# Fitting a helical minibinder to a YCII-related domain

The surface this binder covers is a set of strands, bordered by loops and a little helix, on a YCII-related domain-containing protein from Halobacteriales. The binder has 63 residues in three helices, and its second helix lies across the strands. Every structure and binding effect described here is predicted by computer, and none comes from a laboratory experiment.

Target sequence: MSISSSPDPNRTTTYAVQFVLEVDDRAFADTLLDAVPDRDAARIDAEGYKTYVDETALGNPAVGASVPFYDLTAAEALYVSLQEVDGLEHCVESGTLAIREHAGVIEKGHEPPVVARTAYP

Starting binder: MTEKQRQRFIKKAEKVVAKLESGKYKSKEDKDDAEFAYIMARHELEMIEHKFGPQPELAKLFQ

This is the structural model for those sequences.
């Protein structure tokens, strides 16, 4: 259990599977997003579910998501399944996949603790 | 890293940090978006530093 964040008594702890991955084409971005469970179909009711497709400051396509769970085991299951997506290590230019614990205040100079992280390459 | 890319990141980082520091949100969704944007900008800095080495002048934007 990470306890480095500042507590917020009005926030229920969640574990978010998060990634921002710079990819070499949009087709692989779609493949990654297809691997992210749909909020309603997977009954994800924790706050902060978000997906996006954007560009980095470097001008490259990027795909990301934040998928929150109350249960760390569920977050770990998704984290593992995303690492198993075909083509991930070949089609990702750079980025990370992580589990972060959201129990505290998100503010400048202080970010949610990292429970797990994998970097690409 | 080109100067154009550097300025693009600086503008993005200043915007997301300013929004977070303001604490002024139109809705819960606006707050969630601002927090997500901040986390993603820090993630983008990690990516930049992985590719180009340490960037202390960019890192200061988040300190």

Each variant adds mutations to the running best and is compared with it. At first, the running best is the starting binder.

## The far end of helix 2 and the target's 56–58 stretch

What does H50W do at the edge of the interface?

Result: The variant ranks about the same, so H50 stays. The binder's histidine only grazes the target's P121, while the larger tryptophan rests against the target's A119. That peripheral contact appears to add little.

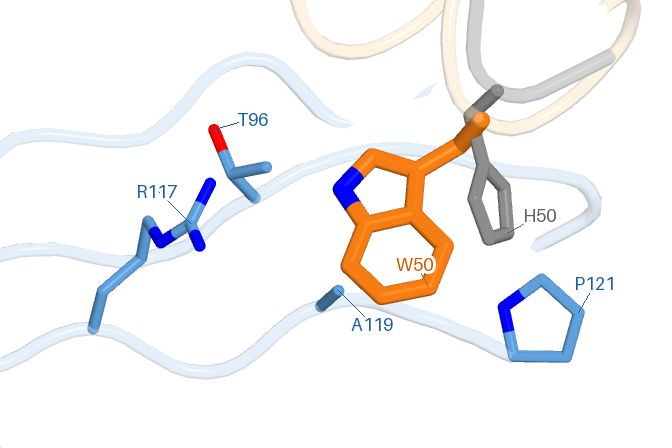
H50W beside the target's R117, A119 and P121, with the old side chain in gray, the new one in orange and target residues in blue. The close-ups each come from a single predicted structure, whose polar contacts are dashed; the text goes by what most predictions agree on, which may be fewer bonds.

How does the binder respond to F9L together with E44L?

Result: The predicted effect is strongly negative, and both are dropped. In the running best, the binder's F9 touches the target's A57, while its E44 lies against the target's T56 and hydrogen-bonds to the A57 backbone. Leucine cannot form that side-chain bond. However, the variant has no reliable modelled placement, and either mutation could be responsible.

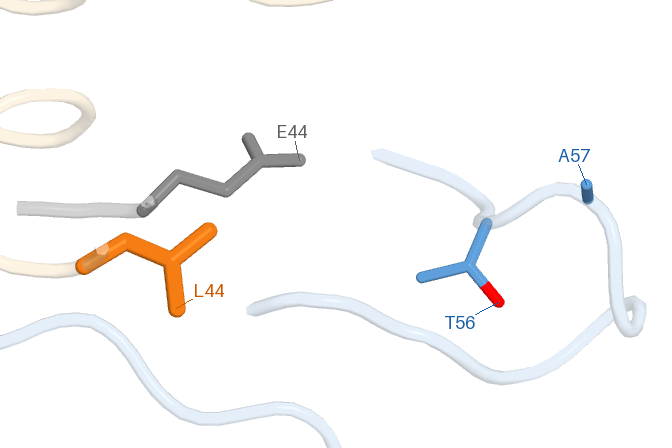
E44L with the target's T56 and A57.

What about a branched side chain at position 50, H50I?

Result: The ranking is essentially unchanged, and histidine remains. Isoleucine gives up the faint touch on the target's P121 and finds no lasting partner. With three different residues performing alike, this position seems to matter little.

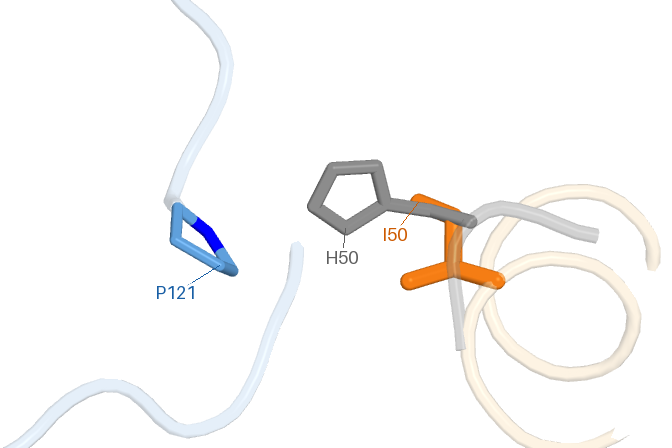
H50I near the target's P121.

What happens with E44D, which keeps the charge on a shorter side chain?

Result: It ranks worse, so E44 stays. The binder's position on the target becomes uncertain, leaving no new contacts to read. Aspartate is one carbon shorter and may fail to reach the target's A57 backbone while lying along T56. Negative charge alone is evidently not enough here.

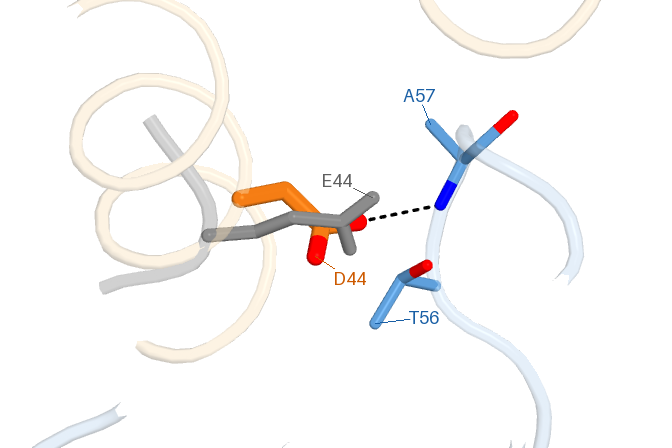
E44D with the target's T56 and A57.

## Helix 2 across the strands

How do D32S and H43E fare as a pair?

Result: The variant ranks better and becomes the running best. The binder's D32 only brushed the target's G48, whereas serine hydrogen-bonds to the target's K50 and the backbone of its E47. At binder position 43, glutamate keeps histidine's contact with the target's V20 and hydrogen bond to T96, and adds salt bridges to the target's R100 and R117. An acid suits these positively charged neighbours, although the gain cannot be divided between the mutations.

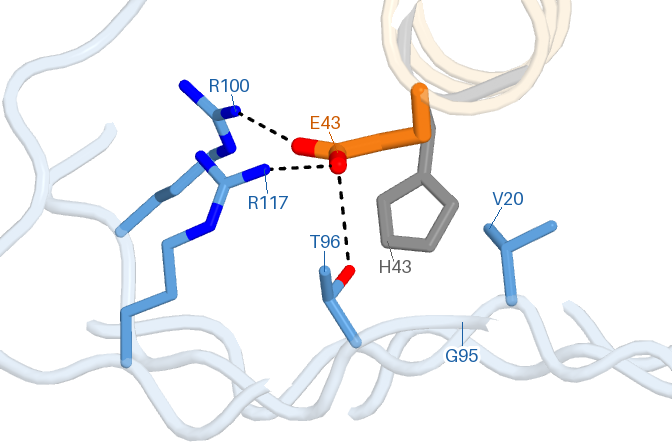
H43E among the target's V20, T96, R100 and R117.

What if E43Q makes that side chain neutral?

Result: The predicted effect is negative, and E43 is retained. Glutamine has nearly the same shape and still meets the target's V20 and T96, but the salt bridges to R100 and R117 disappear. The binder's E46 and K51 also lose their bridges to the target's R117 and E22, respectively. This single mutation suggests that the charge at 43 matters.

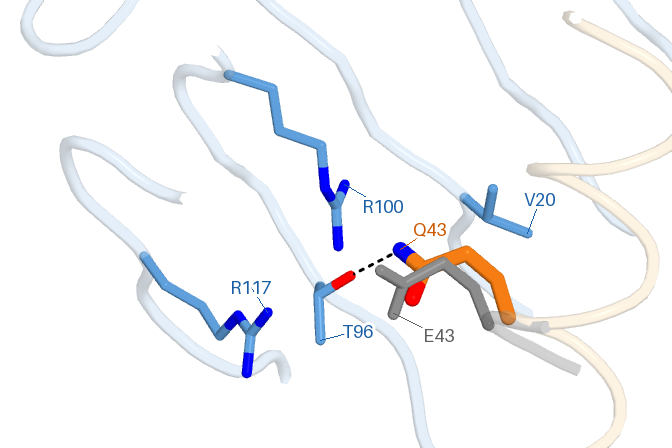
E43Q with the target's V20, T96, R100 and R117.

Where does combining E29L with Y38H lead?

Result: This variant ranks worse, and neither mutation is kept. The binder's E29 had only glancing contact with the target's E47 and K50, and L29 now hydrogen-bonds to E47 through its own backbone. The binder's Y38 lay against the target's K108 and hydrogen-bonded to the G109 backbone, but the shorter histidine makes no persistent contact. Losing that hold on the loop is a plausible cause, though it is not tested alone.

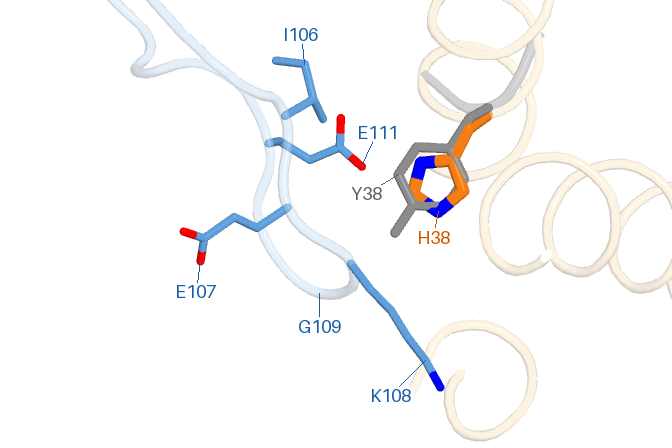
Y38H beside the target's loop residues I106, K108 and G109.

## Around the target's D45 and E47

What comes of K28R with S32N?

Result: The predicted effect is positive, and both enter the running best. The binder's K28 simply leaned on the target's E47, while arginine, with its broad charged tip, forms salt bridges to both D45 and E47. At binder position 32, asparagine keeps the bond to the target's E47 backbone and trades serine's bond to K50 for contact with G48. Elsewhere, the binder's F36 and I39 gain the target's Q18 and R100, respectively. Either mutation, or both, may account for the improvement.

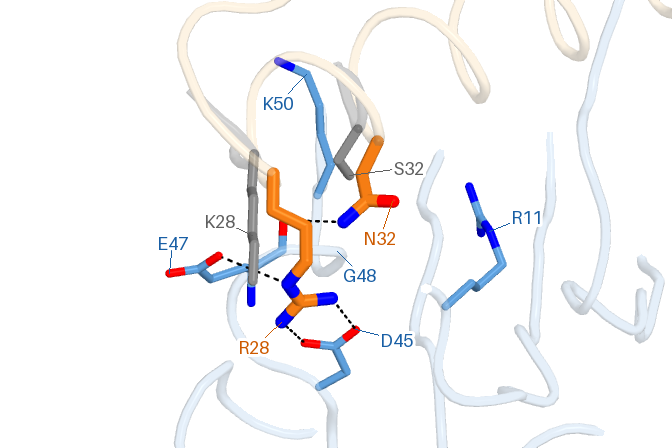
S32N and K28R with the target's D45, E47, G48 and K50.

How does the design take Q5L and N32T?

Result: It ranks worse, so Q5 and N32 remain. The binder's T32 preserves asparagine's contacts and adds a hydrogen bond to the target's K50. In helix 1, L5 touches the target's A57 and L58 but cannot replace glutamine's hydrogen bond to the L58 backbone, and the binder's M1 loses L58 too. The visible losses point toward Q5L, without clearing N32T.

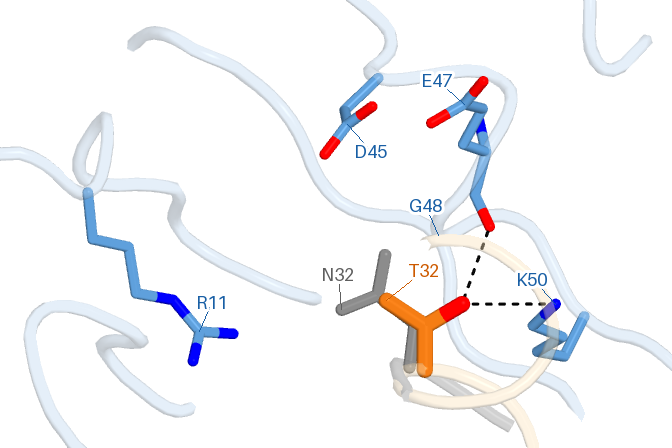
N32T with the target's E47, G48 and K50.

## Nonpolar contacts on the strands and loop

What is the effect of adding a hydroxyl with F36Y?

Result: The predicted effect is neutral, and F36 stays. The binder's phenylalanine sits among the target's Q18, K50, Y52, A65 and S66, and tyrosine retains only Q18 and S66. The contacts do not explain why this costs nothing apparent, but either aromatic ring seems acceptable.

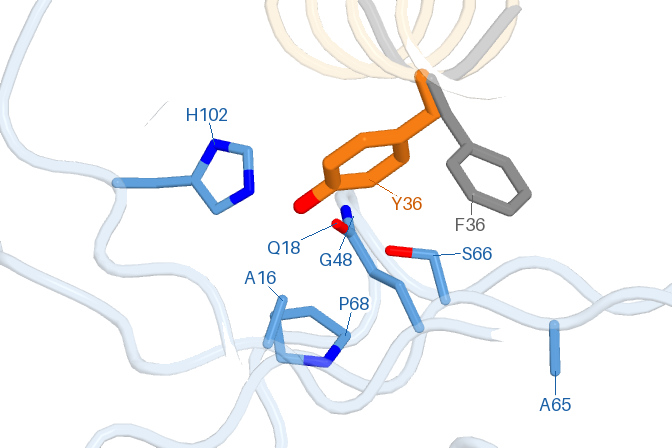
F36Y near the target's Q18, A65 and S66.

And L20M, in helix 1?

Result: Methionine ranks worse, leaving leucine in place. The binder's L20 meets the target's I106 and E107, while M20 meets only I106. A salt bridge between the binder's E35 and the target's R11 also goes, although a few contacts appear elsewhere. Compact, branched leucine may fit this loop more snugly than flexible methionine.

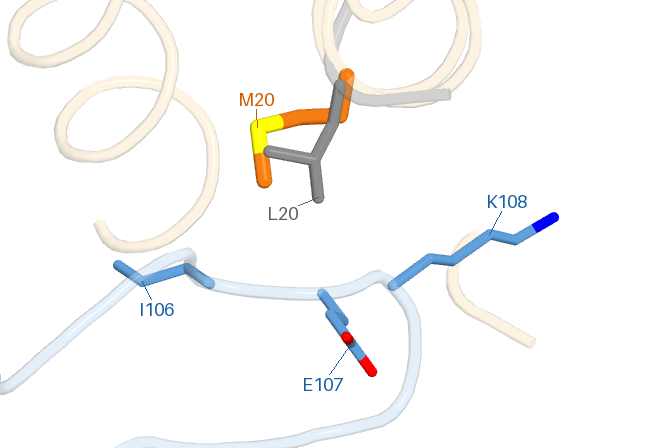
L20M against the target's I106, E107 and K108.

## Charges at the start of helix 2

What follows from reversing a charge with E29K?

Result: The variant ranks better and takes over as the running best. The contacts do not account for this: the binder's E29 had a salt bridge to the target's R39 and touched its E47, whereas lysine loses both and sits near the target's positive K50. A more favorable overall charge near the target's acidic D45 and E47 is one possibility, but only a guess.

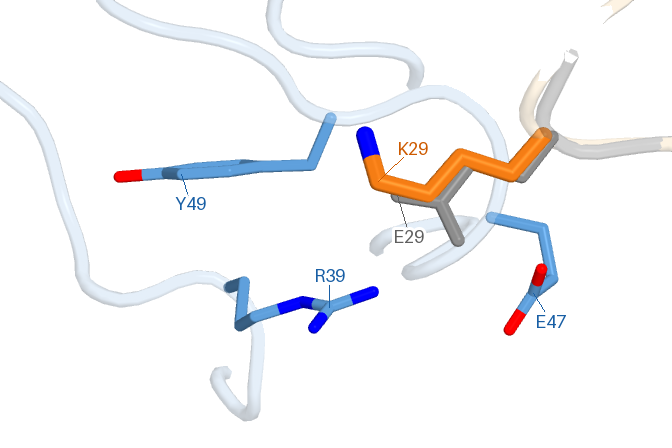
E29K with the target's R39, E47 and Y49.

What about the opposite reversal next door, R28E?

Result: Here the predicted effect is negative, and R28 is kept. The binder's arginine pairs with the target's D45, while glutamate loses that salt bridge and scarcely reaches the target's E47. An acid facing other acids is a likely mismatch.

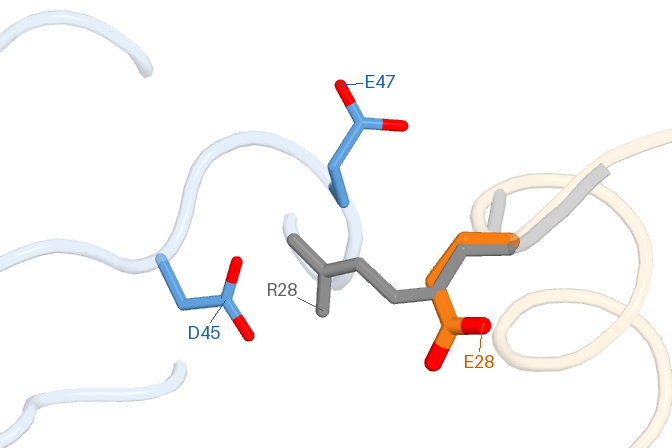
R28E with the target's D45 and E47.

## The flanks of the interface

How do Q5N and E21R, both in helix 1, affect the design?

Result: The variant ranks far worse and is set aside. The binder's shorter N5 bonds to the backbone of the target's A57 instead of L58, and the binder's M1, R8 and F9 lose contacts with that stretch. Meanwhile, the binder's E21 had a salt bridge to the target's K108, and arginine, sharing lysine's charge, finds no stable partner. Both ends of helix 1 are disturbed, so neither mutation can be singled out.

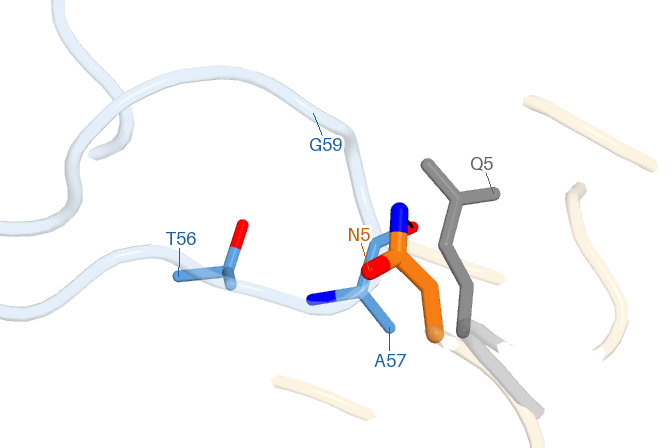
Q5N near the target's T56, A57 and G59, with the old binder laid onto the new pose.

What does K31Q change near the target's N-terminus?

Result: The ranking holds about level, and K31 stays. The binder's lysine forms a salt bridge with the target's D8 but also lies near its positive R11. Glutamine instead touches the target's P7. Removing an attraction and a repulsion together may roughly cancel out.

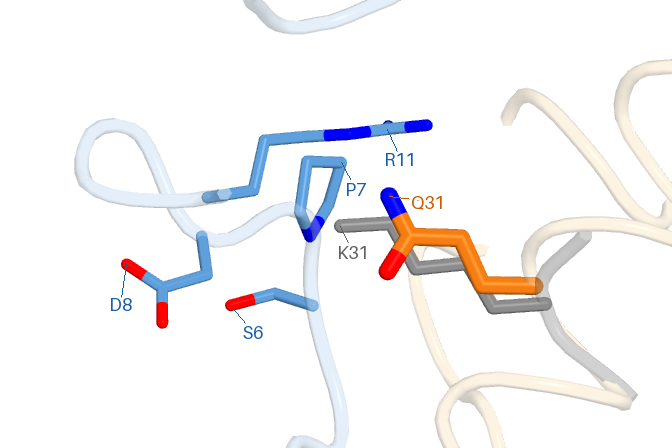
K31Q beside the target's P7, D8 and R11.

What happens when N32D accompanies Y38F?

Result: The predicted effect is large and negative, so both are discarded. The binder's D32 still touches the target's G48 and gains a salt bridge to R11, but it loses the bond to the E47 backbone and sits near the target's acidic D45. The binder's F38 keeps contact with the target's I106 and K108, yet lacks the hydroxyl that bonded to the G109 backbone. The binder's Q5 also loses its bond to the target's L58. Lost backbone bonds may explain the drop, though each mutation's share is unknown.

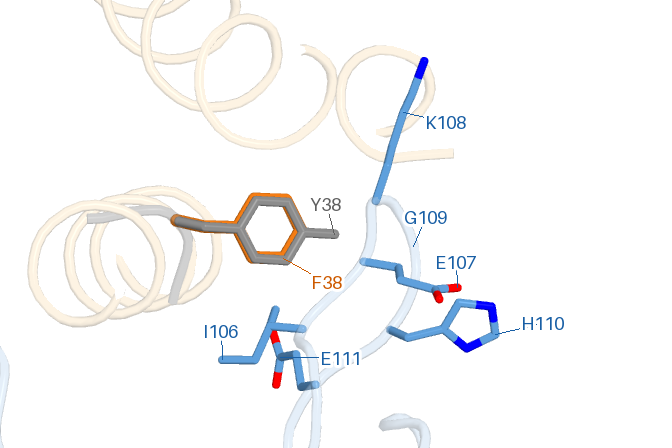
Y38F along the target's loop, including I106, K108 and G109.

## The middle of helix 2

What does trimming a side chain with M40A do?

Result: It ranks better and becomes the running best. The binder's M40 touched the target's V20 and Y52, and alanine keeps only V20. However, the binder's F36 now reaches V20 as well, and its M47 gains the target's L21. A small residue that favors helices may let these neighbours settle more closely onto the strands.

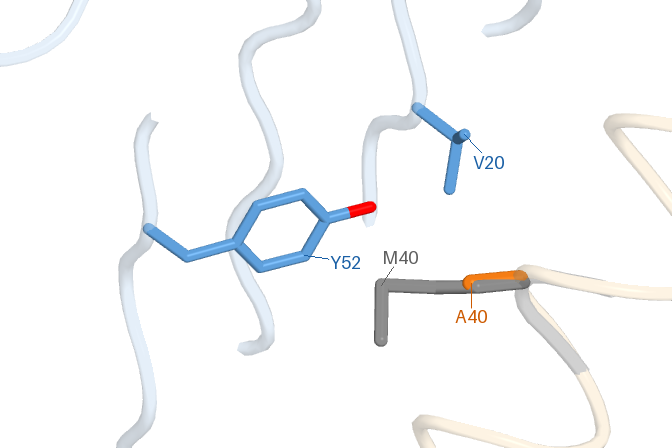
M40A with the target's V20 and Y52.

## The assembled interface

The M40A variant is the best design overall. It ranks far better than the start, and its interface is predicted with confidence. It carries K28R, E29K, D32N (by way of serine), M40A and H43E.

Final binder: MTEKQRQRFIKKAEKVVAKLESGKYKSRKDKNDAEFAYIAAREELEMIEHKFGPQPELAKLFQ

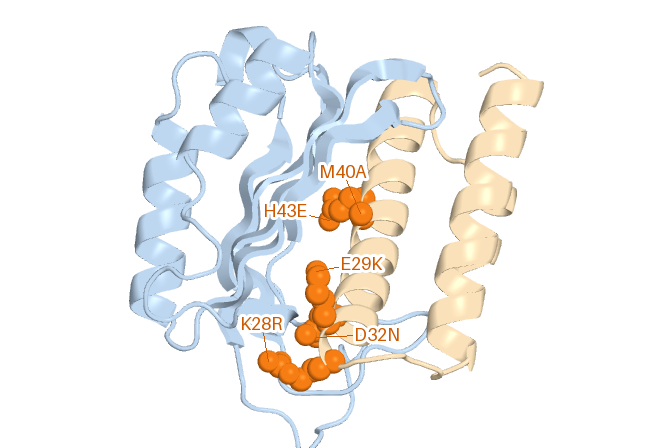
The whole final complex, with the target in pale blue, the binder in pale orange and the side chains that differ from the start as orange spheres.

## What this target wants from a binder

On the strands, the predictions favor a nonpolar patch around the target's V20. The binder supplies an aromatic ring at 36 and a small alanine at 40, along with the untested I39 and M47. Beside that patch, glutamate at binder position 43 answers the target's R100 and R117, and E44 reaches the target's A57 backbone.

Near the target's D45 and E47, the predictions favor arginine at binder position 28 and, for less clear reasons, lysine at 29. Asparagine at 32 bonds to the target's E47 backbone, though its benefit is never isolated.

On the flanks, the favored design holds the target's 106–109 loop with L20, E21 and Y38, and the target's L58 with Q5. The evidence for L20 is direct, while that for the others comes from paired mutations. Binder positions 31 and 50 tolerate the substitutions tried.

The predictions argue against acids at binder positions 28 and 29, neutralizing E43, shortening E44, and methionine at 20 or 40. They also suggest caution with any mutation that gives up a hydrogen bond to the target's backbone.